User: The target is a Holliday junction resolvase from an unclassified Caudoviricetes virus.

Target sequence: MRRCIILATRDYSDRQEQHIAKVTGGKVQSNSGGTRFGGGDVHTDKFFIEAKTPTKKQTSFTIKKEWISKMREQAFEQGKEEAVLAFRFDPDIDTDLYVLSQRQFLEYLRFREQEV

Starting nanobody: QVQLVESGGGLVQAGGSLRLSCAASGYTSSIGIVGWYRQAPGKERELVAGIFLRTGTTYYADSVKGRFTISRDNAKNTVYLQMNSLKPEDTAVYYCAALLRRGSGFDYWGQGTQVTVSS

Co-folded model of the target and the binder:
Amino acid sequence: MRRCIILATRDYSDRQEQHIAKVTGGKVQSNSGGTRFGGGDVHTDKFFIEAKTPTKKQTSFTIKKEWISKMREQAFEQGKEEAVLAFRFDPDIDTDLYVLSQRQFLEYLRFREQEV
Amino acid sequence: QVQLVESGGGLVQAGGSLRLSCAASGYTSSIGIVGWYRQAPGKERELVAGIFLRTGTTYYADSVKGRFTISRDNAKNTVYLQMNSLKPEDTAVYYCAALLRRGSGFDYWGQGTQVTVSS
């Protein structure tokens, strides 16, 4: 029987950040931002990854324009050329979705269309 | 050490243009990023634009996108901020700042230059 583990907001954000760091090869920089959904950032060489997770399973996720603007400002102040929002619907499932700008997506698209 | 000197500020009518310069001296090869900040009276300092010196990648705050352009002249160790379509709300003291490669923050700041946009 599966058990529901009830965690504090910080515990969910720590779990998400650790998972993102593992899959991206980055490093966690916890406690660097606001905590409405709990979260922090993971840094790679060029990327600032802002992580957002709810404290309980959701069927929707609202992205605020302010988050994107602030994330880009923070990325620049930390010397990161790229900024990406990562979020999950279920705090207990380690599957994150990544929000890309048009420029970031077109770079990925071009790479994939020319891959041989 | 790095020293930064701003120039180009002044009084301009709304809709006008100004070009700010940030001349760097000292250990300029250690600079990774140059940013332009502004501070209006009674407000917190805000980042306006920035440039990565190695790649030329730029950053702009939403409030200035499409109106301001940051550029560099590596031979002169100078970064420019071209400000077009100026508005009264752009009135502030403008500072350039440098973030060193591997630095922990913007540790070098210029003295500031006043920009005043009259309506």

Advisor: The structures and binding effects discussed here may be plausible, but all are predictions and none is a measurement.

User: Numbering each chain sequentially, what does G35L+Y59S do to the nanobody?

Advisor: G35 in CDR1 only grazes target F76, while Y59 in CDR2 lies against target R72, E73 and F76, all on one helix. Predicted binding is much weaker, and no reliable pose emerges. Serine probably cannot cover that stretch of helix, though the leucine may also interfere.

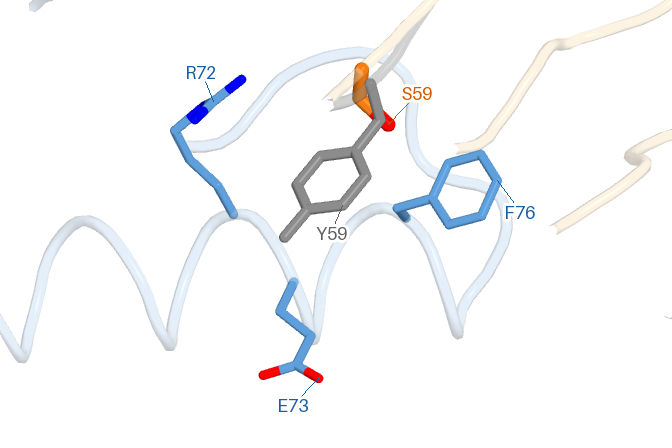
Y59S overlaid on the earlier pose near target R72, E73 and F76, with the old side chain gray, the new one orange and target residues blue. The close-ups each come from a single predicted structure, whose polar contacts are dashed; only those that persist from model to model count as bonds in the text.

User: What about I33F+Y59S?

Advisor: I33 in CDR1 rests on target F76 and G79, and Y59 spans the helix as before. The pair is computed to be highly unfavorable, with no dependable placement on the target. The shared Y59S is a suspect, but neither variant isolates it.

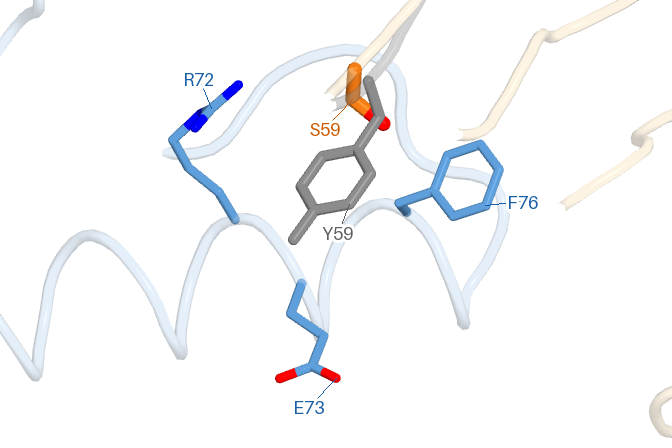
Y59S overlaid on the earlier pose, with target R72, E73 and F76.

User: How does T55N+F106L fare?

Advisor: T55 in CDR2 brushes target E81, and F106 in CDR3 presses against target F76. Predicted binding is far weaker, and the pose becomes uncertain. Leucine keeps the hydrophobicity but lacks a flat ring to lay against F76, which may matter more than the change at the marginal T55.

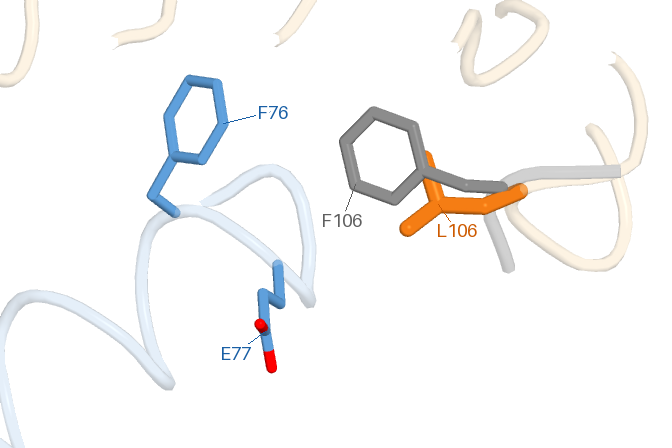
F106L overlaid on the earlier pose, with target F76 and E77.

User: And Y59G by itself?

Advisor: This removes the side chain that covers target R72, E73 and F76. It is computed to be strongly unfavorable, leaving no credible pose. The tyrosine therefore seems important in its own right, probably because its broad ring meets both F76 and the hydrocarbon stems of the charged residues.

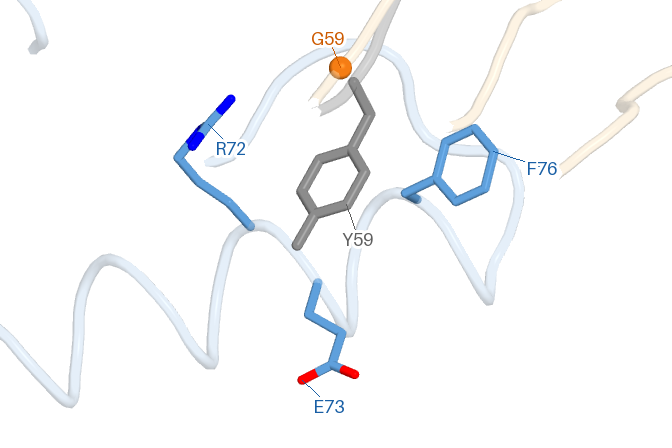
Y59G overlaid on the earlier pose, with target R72, E73 and F76.

User: What happens with G50I?

Advisor: G50 in CDR2 makes only faint contact with target F76. With isoleucine there, predicted binding is much weaker and the nanobody finds no settled position. The glycine may be useful for the room it leaves F76, which a branched side chain would fill.

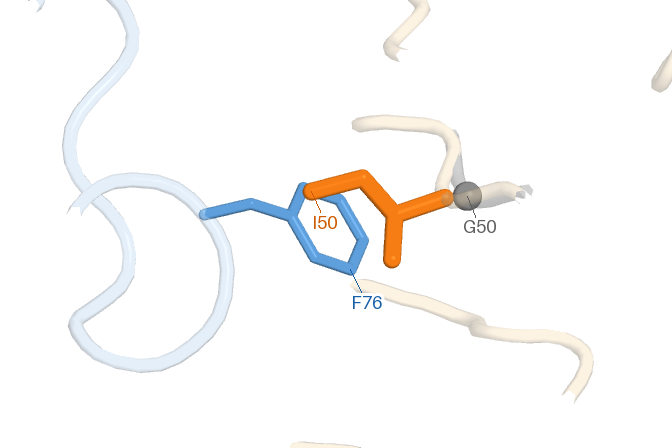
G50I overlaid on the earlier pose, with target F76.

User: What does G50T+I51L give?

Advisor: Both CDR2 residues sit at the fringe of target F76. The variant is computed to be very unfavorable and has no trustworthy pose. Threonine is smaller than isoleucine but also branched, so crowding at position 50 could apply again, although I51L may contribute.

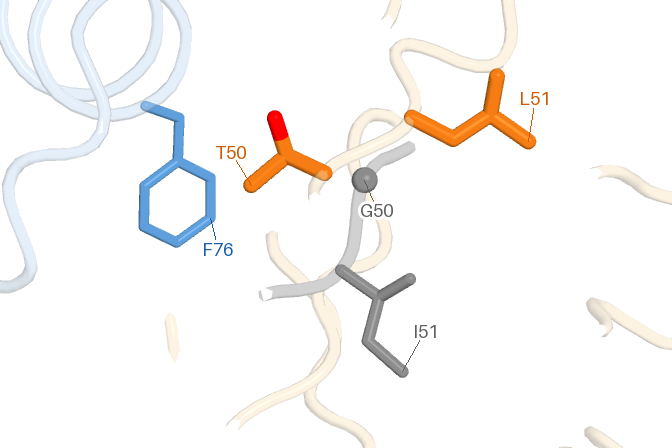
G50T+I51L, with target F76.

User: How about G35F+T55R?

Advisor: G35 skims target F76, and T55 skims target E81. Predicted binding comes out far weaker, without a convincing pose. Arginine could in principle pair with E81, but a ring at position 35 may obstruct F76. Both variants that enlarge G35 fare badly, though each carries another substitution.

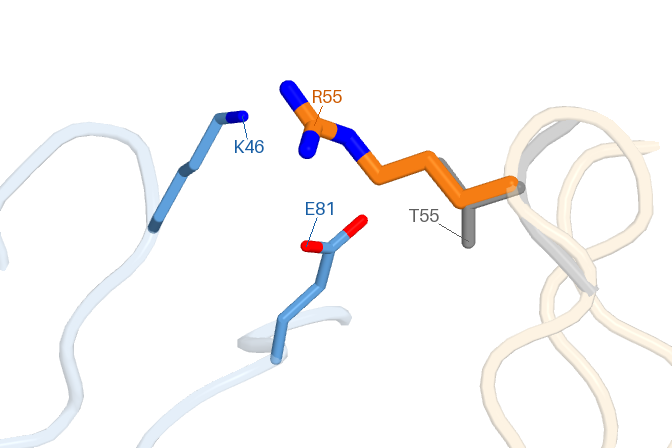
T55R overlaid on the earlier pose, with target K46 and E81.

User: What is the effect of G32H+T57I?

Advisor: G32 in CDR1 has no lasting contact, and T57 in CDR2 just reaches target E81. Predicted binding is stronger, so this variant becomes the incumbent. H32 hydrogen-bonds to the backbone of target G79, in the loop after the helix, and I57 settles against E81. Either addition could account for the gain, as both extend the interface around F76.

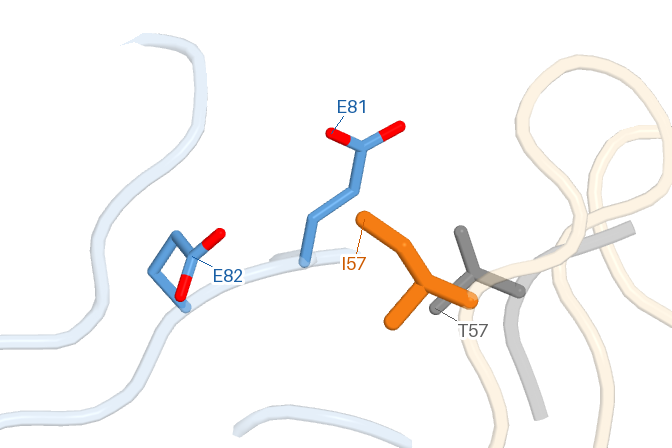
T57I, with target E81 and E82.

User: Starting from that incumbent, what does F52L do?

Advisor: F52 in CDR2 lies across target F76, G79, K80 and E81. The substitution is computed to be strongly unfavorable, and no clear pose remains. The ring apparently bridges helix and loop in a way that the smaller leucine cannot.

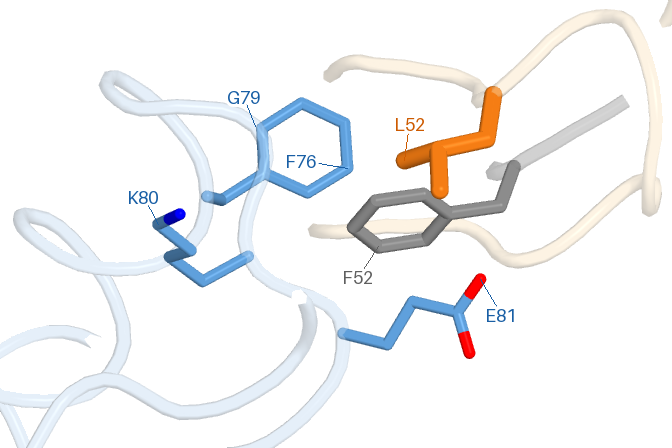
F52L, with target F76, G79, K80 and E81.

User: And H32D?

Advisor: H32 supplies the hydrogen bond to the backbone of target G79. Aspartate makes predicted binding much weaker, with the pose left unresolved. It cannot ordinarily donate a hydrogen bond, and it brings negative charge toward target E77 and E81. Since the starting glycine supports a pose, that charge may be as harmful as the missing bond.

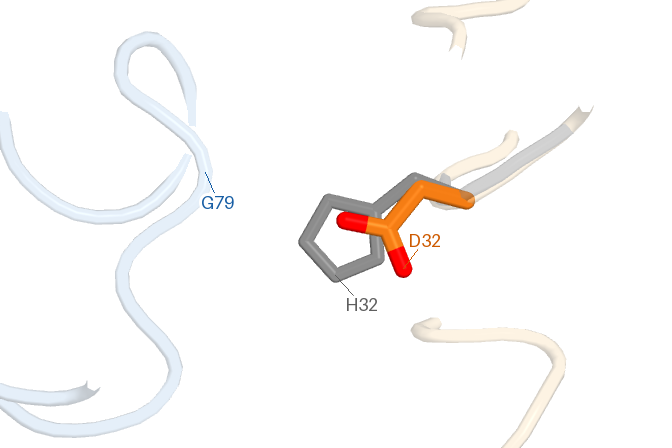
H32D overlaid on the earlier pose, with target G79.

User: What comes of F52M+F106Y?

Advisor: F52 covers target F76 and the adjoining loop, while F106 now contacts target F76 and E77. Together the substitutions are computed to be highly unfavorable, giving no reliable pose. Losing the ring at 52 could be enough, as F52L suggests, so the effect of tyrosine at 106 stays unknown.

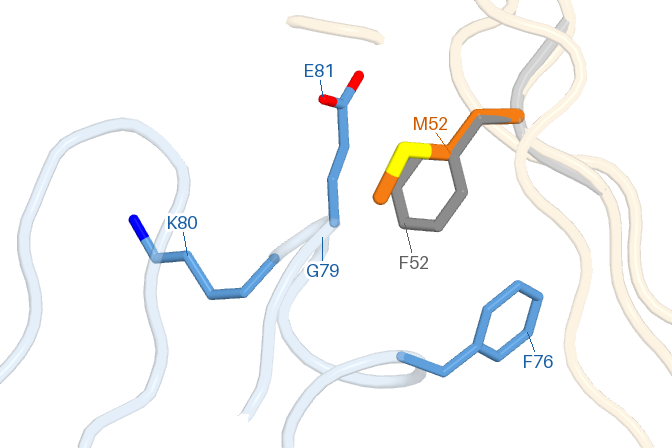
F52M overlaid on the earlier pose, with target F76, G79, K80 and E81.

User: What about T55L+F106I?

Advisor: T55 has only slight contact with target E81, whereas F106 sits against target F76 and E77. Predicted binding is far weaker, and the placement is undefined. This resembles T55N+F106L and suggests that an aliphatic side chain is a poor stand-in at 106, but both variants also alter T55.

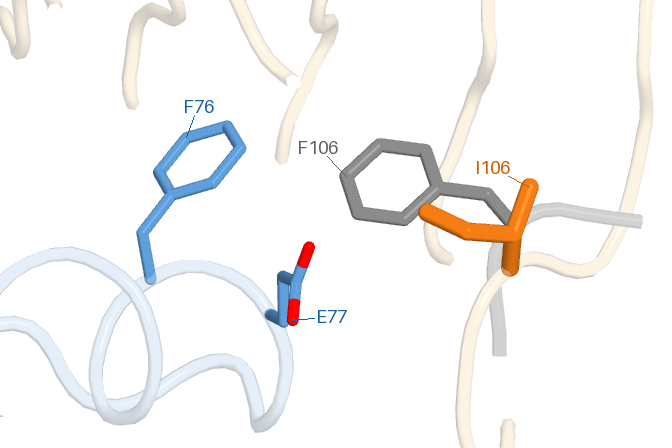
F106I, with target F76 and E77.

User: How does L99K turn out?

Advisor: L99 in CDR3 lightly touches target E77 and G79. The substitution is computed to be favorable and joins the incumbent. K99 makes only light contact with target E77, Q78 and G79, while the nanobody's H32 now nestles against G79. No salt bridge appears, but a positive charge plausibly suits the acidic E77 and the partial negative charge at the helix's end.

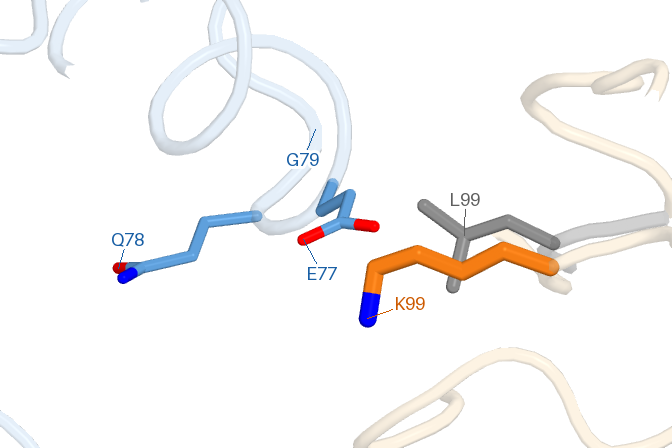
L99K, with target E77, Q78 and G79.

User: What does I33A+G56D do?

Advisor: In the incumbent, I33 leans on target F76, and G56 in CDR2 has no consistent contact. Predicted binding is stronger, and both substitutions are carried forward. A33 still meets F76, while D56 stays clear of the target. Elsewhere, I57 shifts from target E81 to R103, K99 closes onto target G79, and H32 shows its hydrogen bond to that residue's backbone. The smaller alanine may let the surfaces settle together, though its share cannot be separated from that of D56.

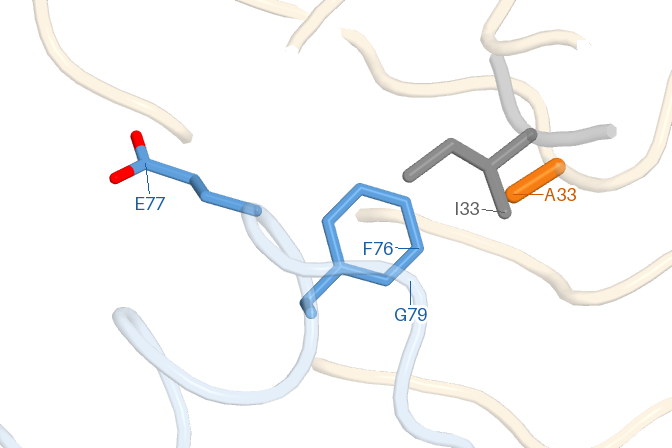
I33A, with target F76, E77 and G79.

User: And I51V+I57H?

Advisor: I51 grazes target F76, and I57 rests on target R103, in another helix. The pair is computed to be unfavorable, so the incumbent stays. V51 keeps the faint contact, and H57 both touches R103 and hydrogen-bonds to it. The contacts do not explain the loss, and an extra hydrogen bond evidently does not guarantee a gain.

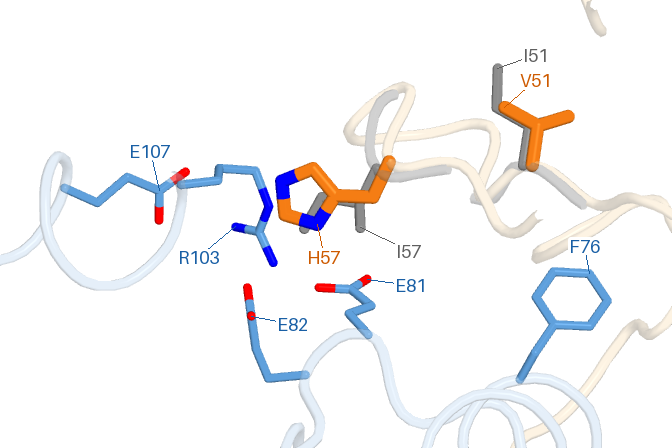
I51V+I57H, with target F76, E81, E82, R103 and E107.

User: What happens with Y59D?

Advisor: Y59 still stretches over target R72, E73 and F76. Predicted binding is much weaker. D59 touches R72 and forms a salt bridge with it, and the nanobody's K99 gains a hydrogen bond to the backbone of target E77, but position 59 no longer covers E73 or F76. An exposed charge pair seems poor compensation for the ring, in keeping with the serine and glycine variants.

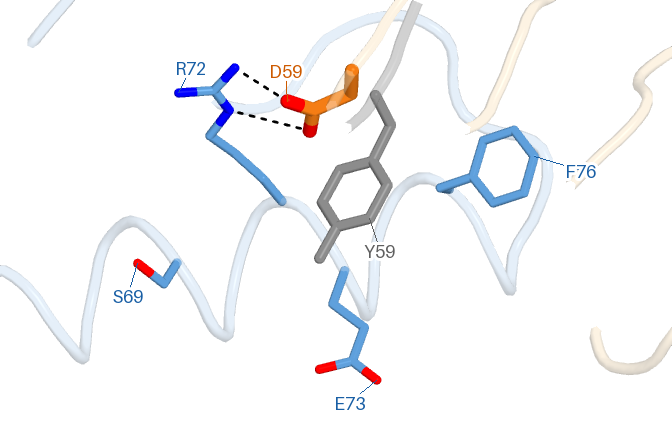
Y59D, with target S69, R72, E73 and F76.

User: How does T58W+F106W compare?

Advisor: T58 in CDR2 has no persistent contact, and F106 lies against target F76 and E77. Predicted binding is essentially unchanged, and the incumbent is kept. W58 stays off the target, while W106 retains F76 but not E77. The nanobody's K99 hydrogen-bonds to the E77 backbone, and its R102 reaches target D45 and K46, for no net gain. Position 106 seems able to accept a larger ring, at least alongside W58.

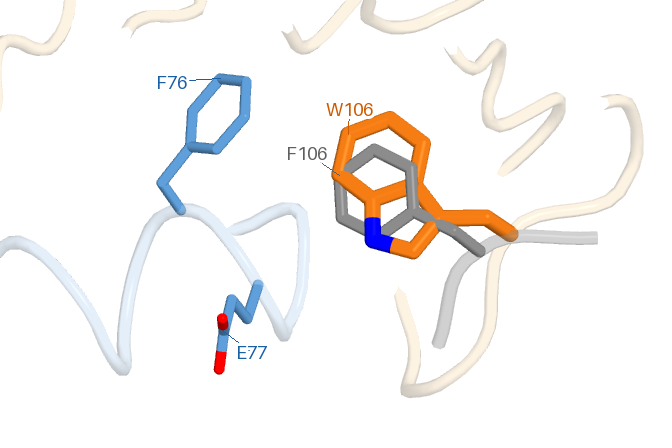
F106W, with target F76 and E77.

User: What about I57S?

Advisor: I57 sits against target R103. This substitution is computed to be unfavorable. S57 loses R103 and only brushes target E81, which suggests that isoleucine provides useful nonpolar contact with the arginine's long side chain. A preference for nonpolar bulk would also fit the histidine variant.

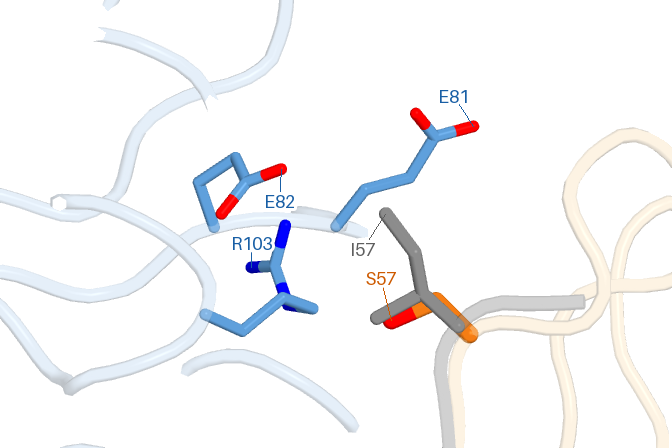
I57S, with target E81, E82 and R103.

User: And F52L+F106L?

Advisor: F52 contacts target F76, G79, K80 and E81, and F106 contacts target F76 and E77. Predicted binding is far weaker. L52 keeps only F76 and E81, L106 has no stable contact, and the nanobody's K99 moves from target G79 to E77. Removing both rings probably loosens the enclosure around F76, although F52L is already damaging alone in an earlier incumbent.

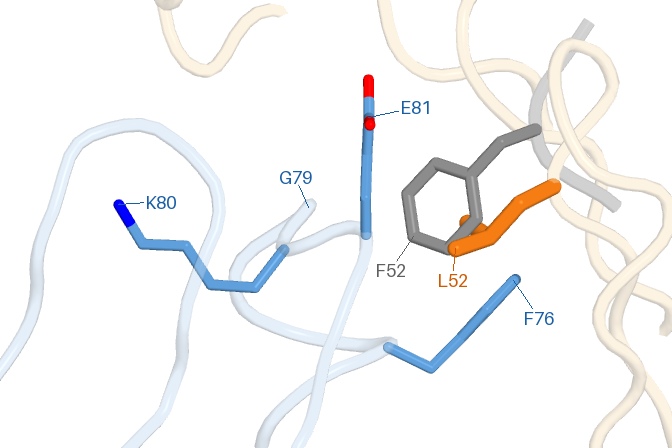
F52L, with target F76, G79, K80 and E81.

User: Which design is best overall, and what does this target want from a binder?

Advisor: The best is the incumbent carrying G32H+I33A+G56D+T57I+L99K. Its predicted binding is much stronger than that of the starting nanobody, with moderate confidence in the modelled interface.

Final sequence: QVQLVESGGGLVQAGGSLRLSCAASGYTSSIHAVGWYRQAPGKERELVAGIFLRTDITYYADSVKGRFTISRDNAKNTVYLQMNSLKPEDTAVYYCAAKLRRGSGFDYWGQGTQVTVSS

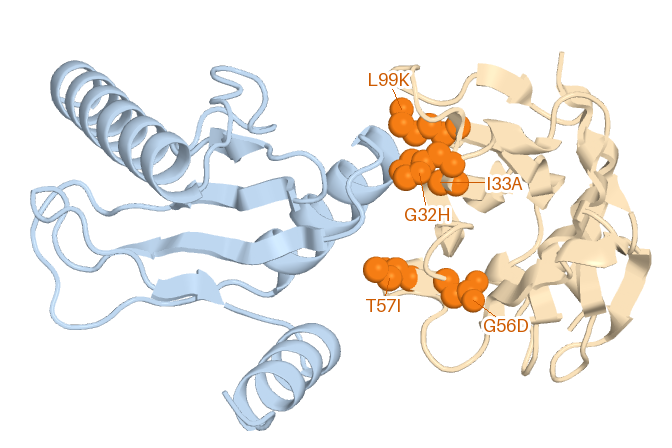
The whole final complex, with the target pale blue, the nanobody pale orange and side chains that differ from the start as orange spheres.

The predictions favor a binder that surrounds target F76 with aromatic rings. The nanobody's Y59 covers the helix and F52 links it to the following loop, and both are supported by single substitutions. Position 106 appears to want phenylalanine or tryptophan, on evidence from paired changes. Small residues seem to leave room for F76, with glycine at 50 the clearest case, and glycine at 35 and alanine at 33 less certain. In the framework, L47 touches F76, while Y37 and D62 hydrogen-bond to target E77 and S69 respectively, though none of these is varied.

Around that core, the predictions favor histidine at 32 for the backbone of target G79, lysine at 99 near the helix's end, and nonpolar isoleucine at 57 against target R103. They disfavor aspartate at 32, branched side chains at 50, serine at 57, and giving up the rings at 52 or 59, even in exchange for a salt bridge.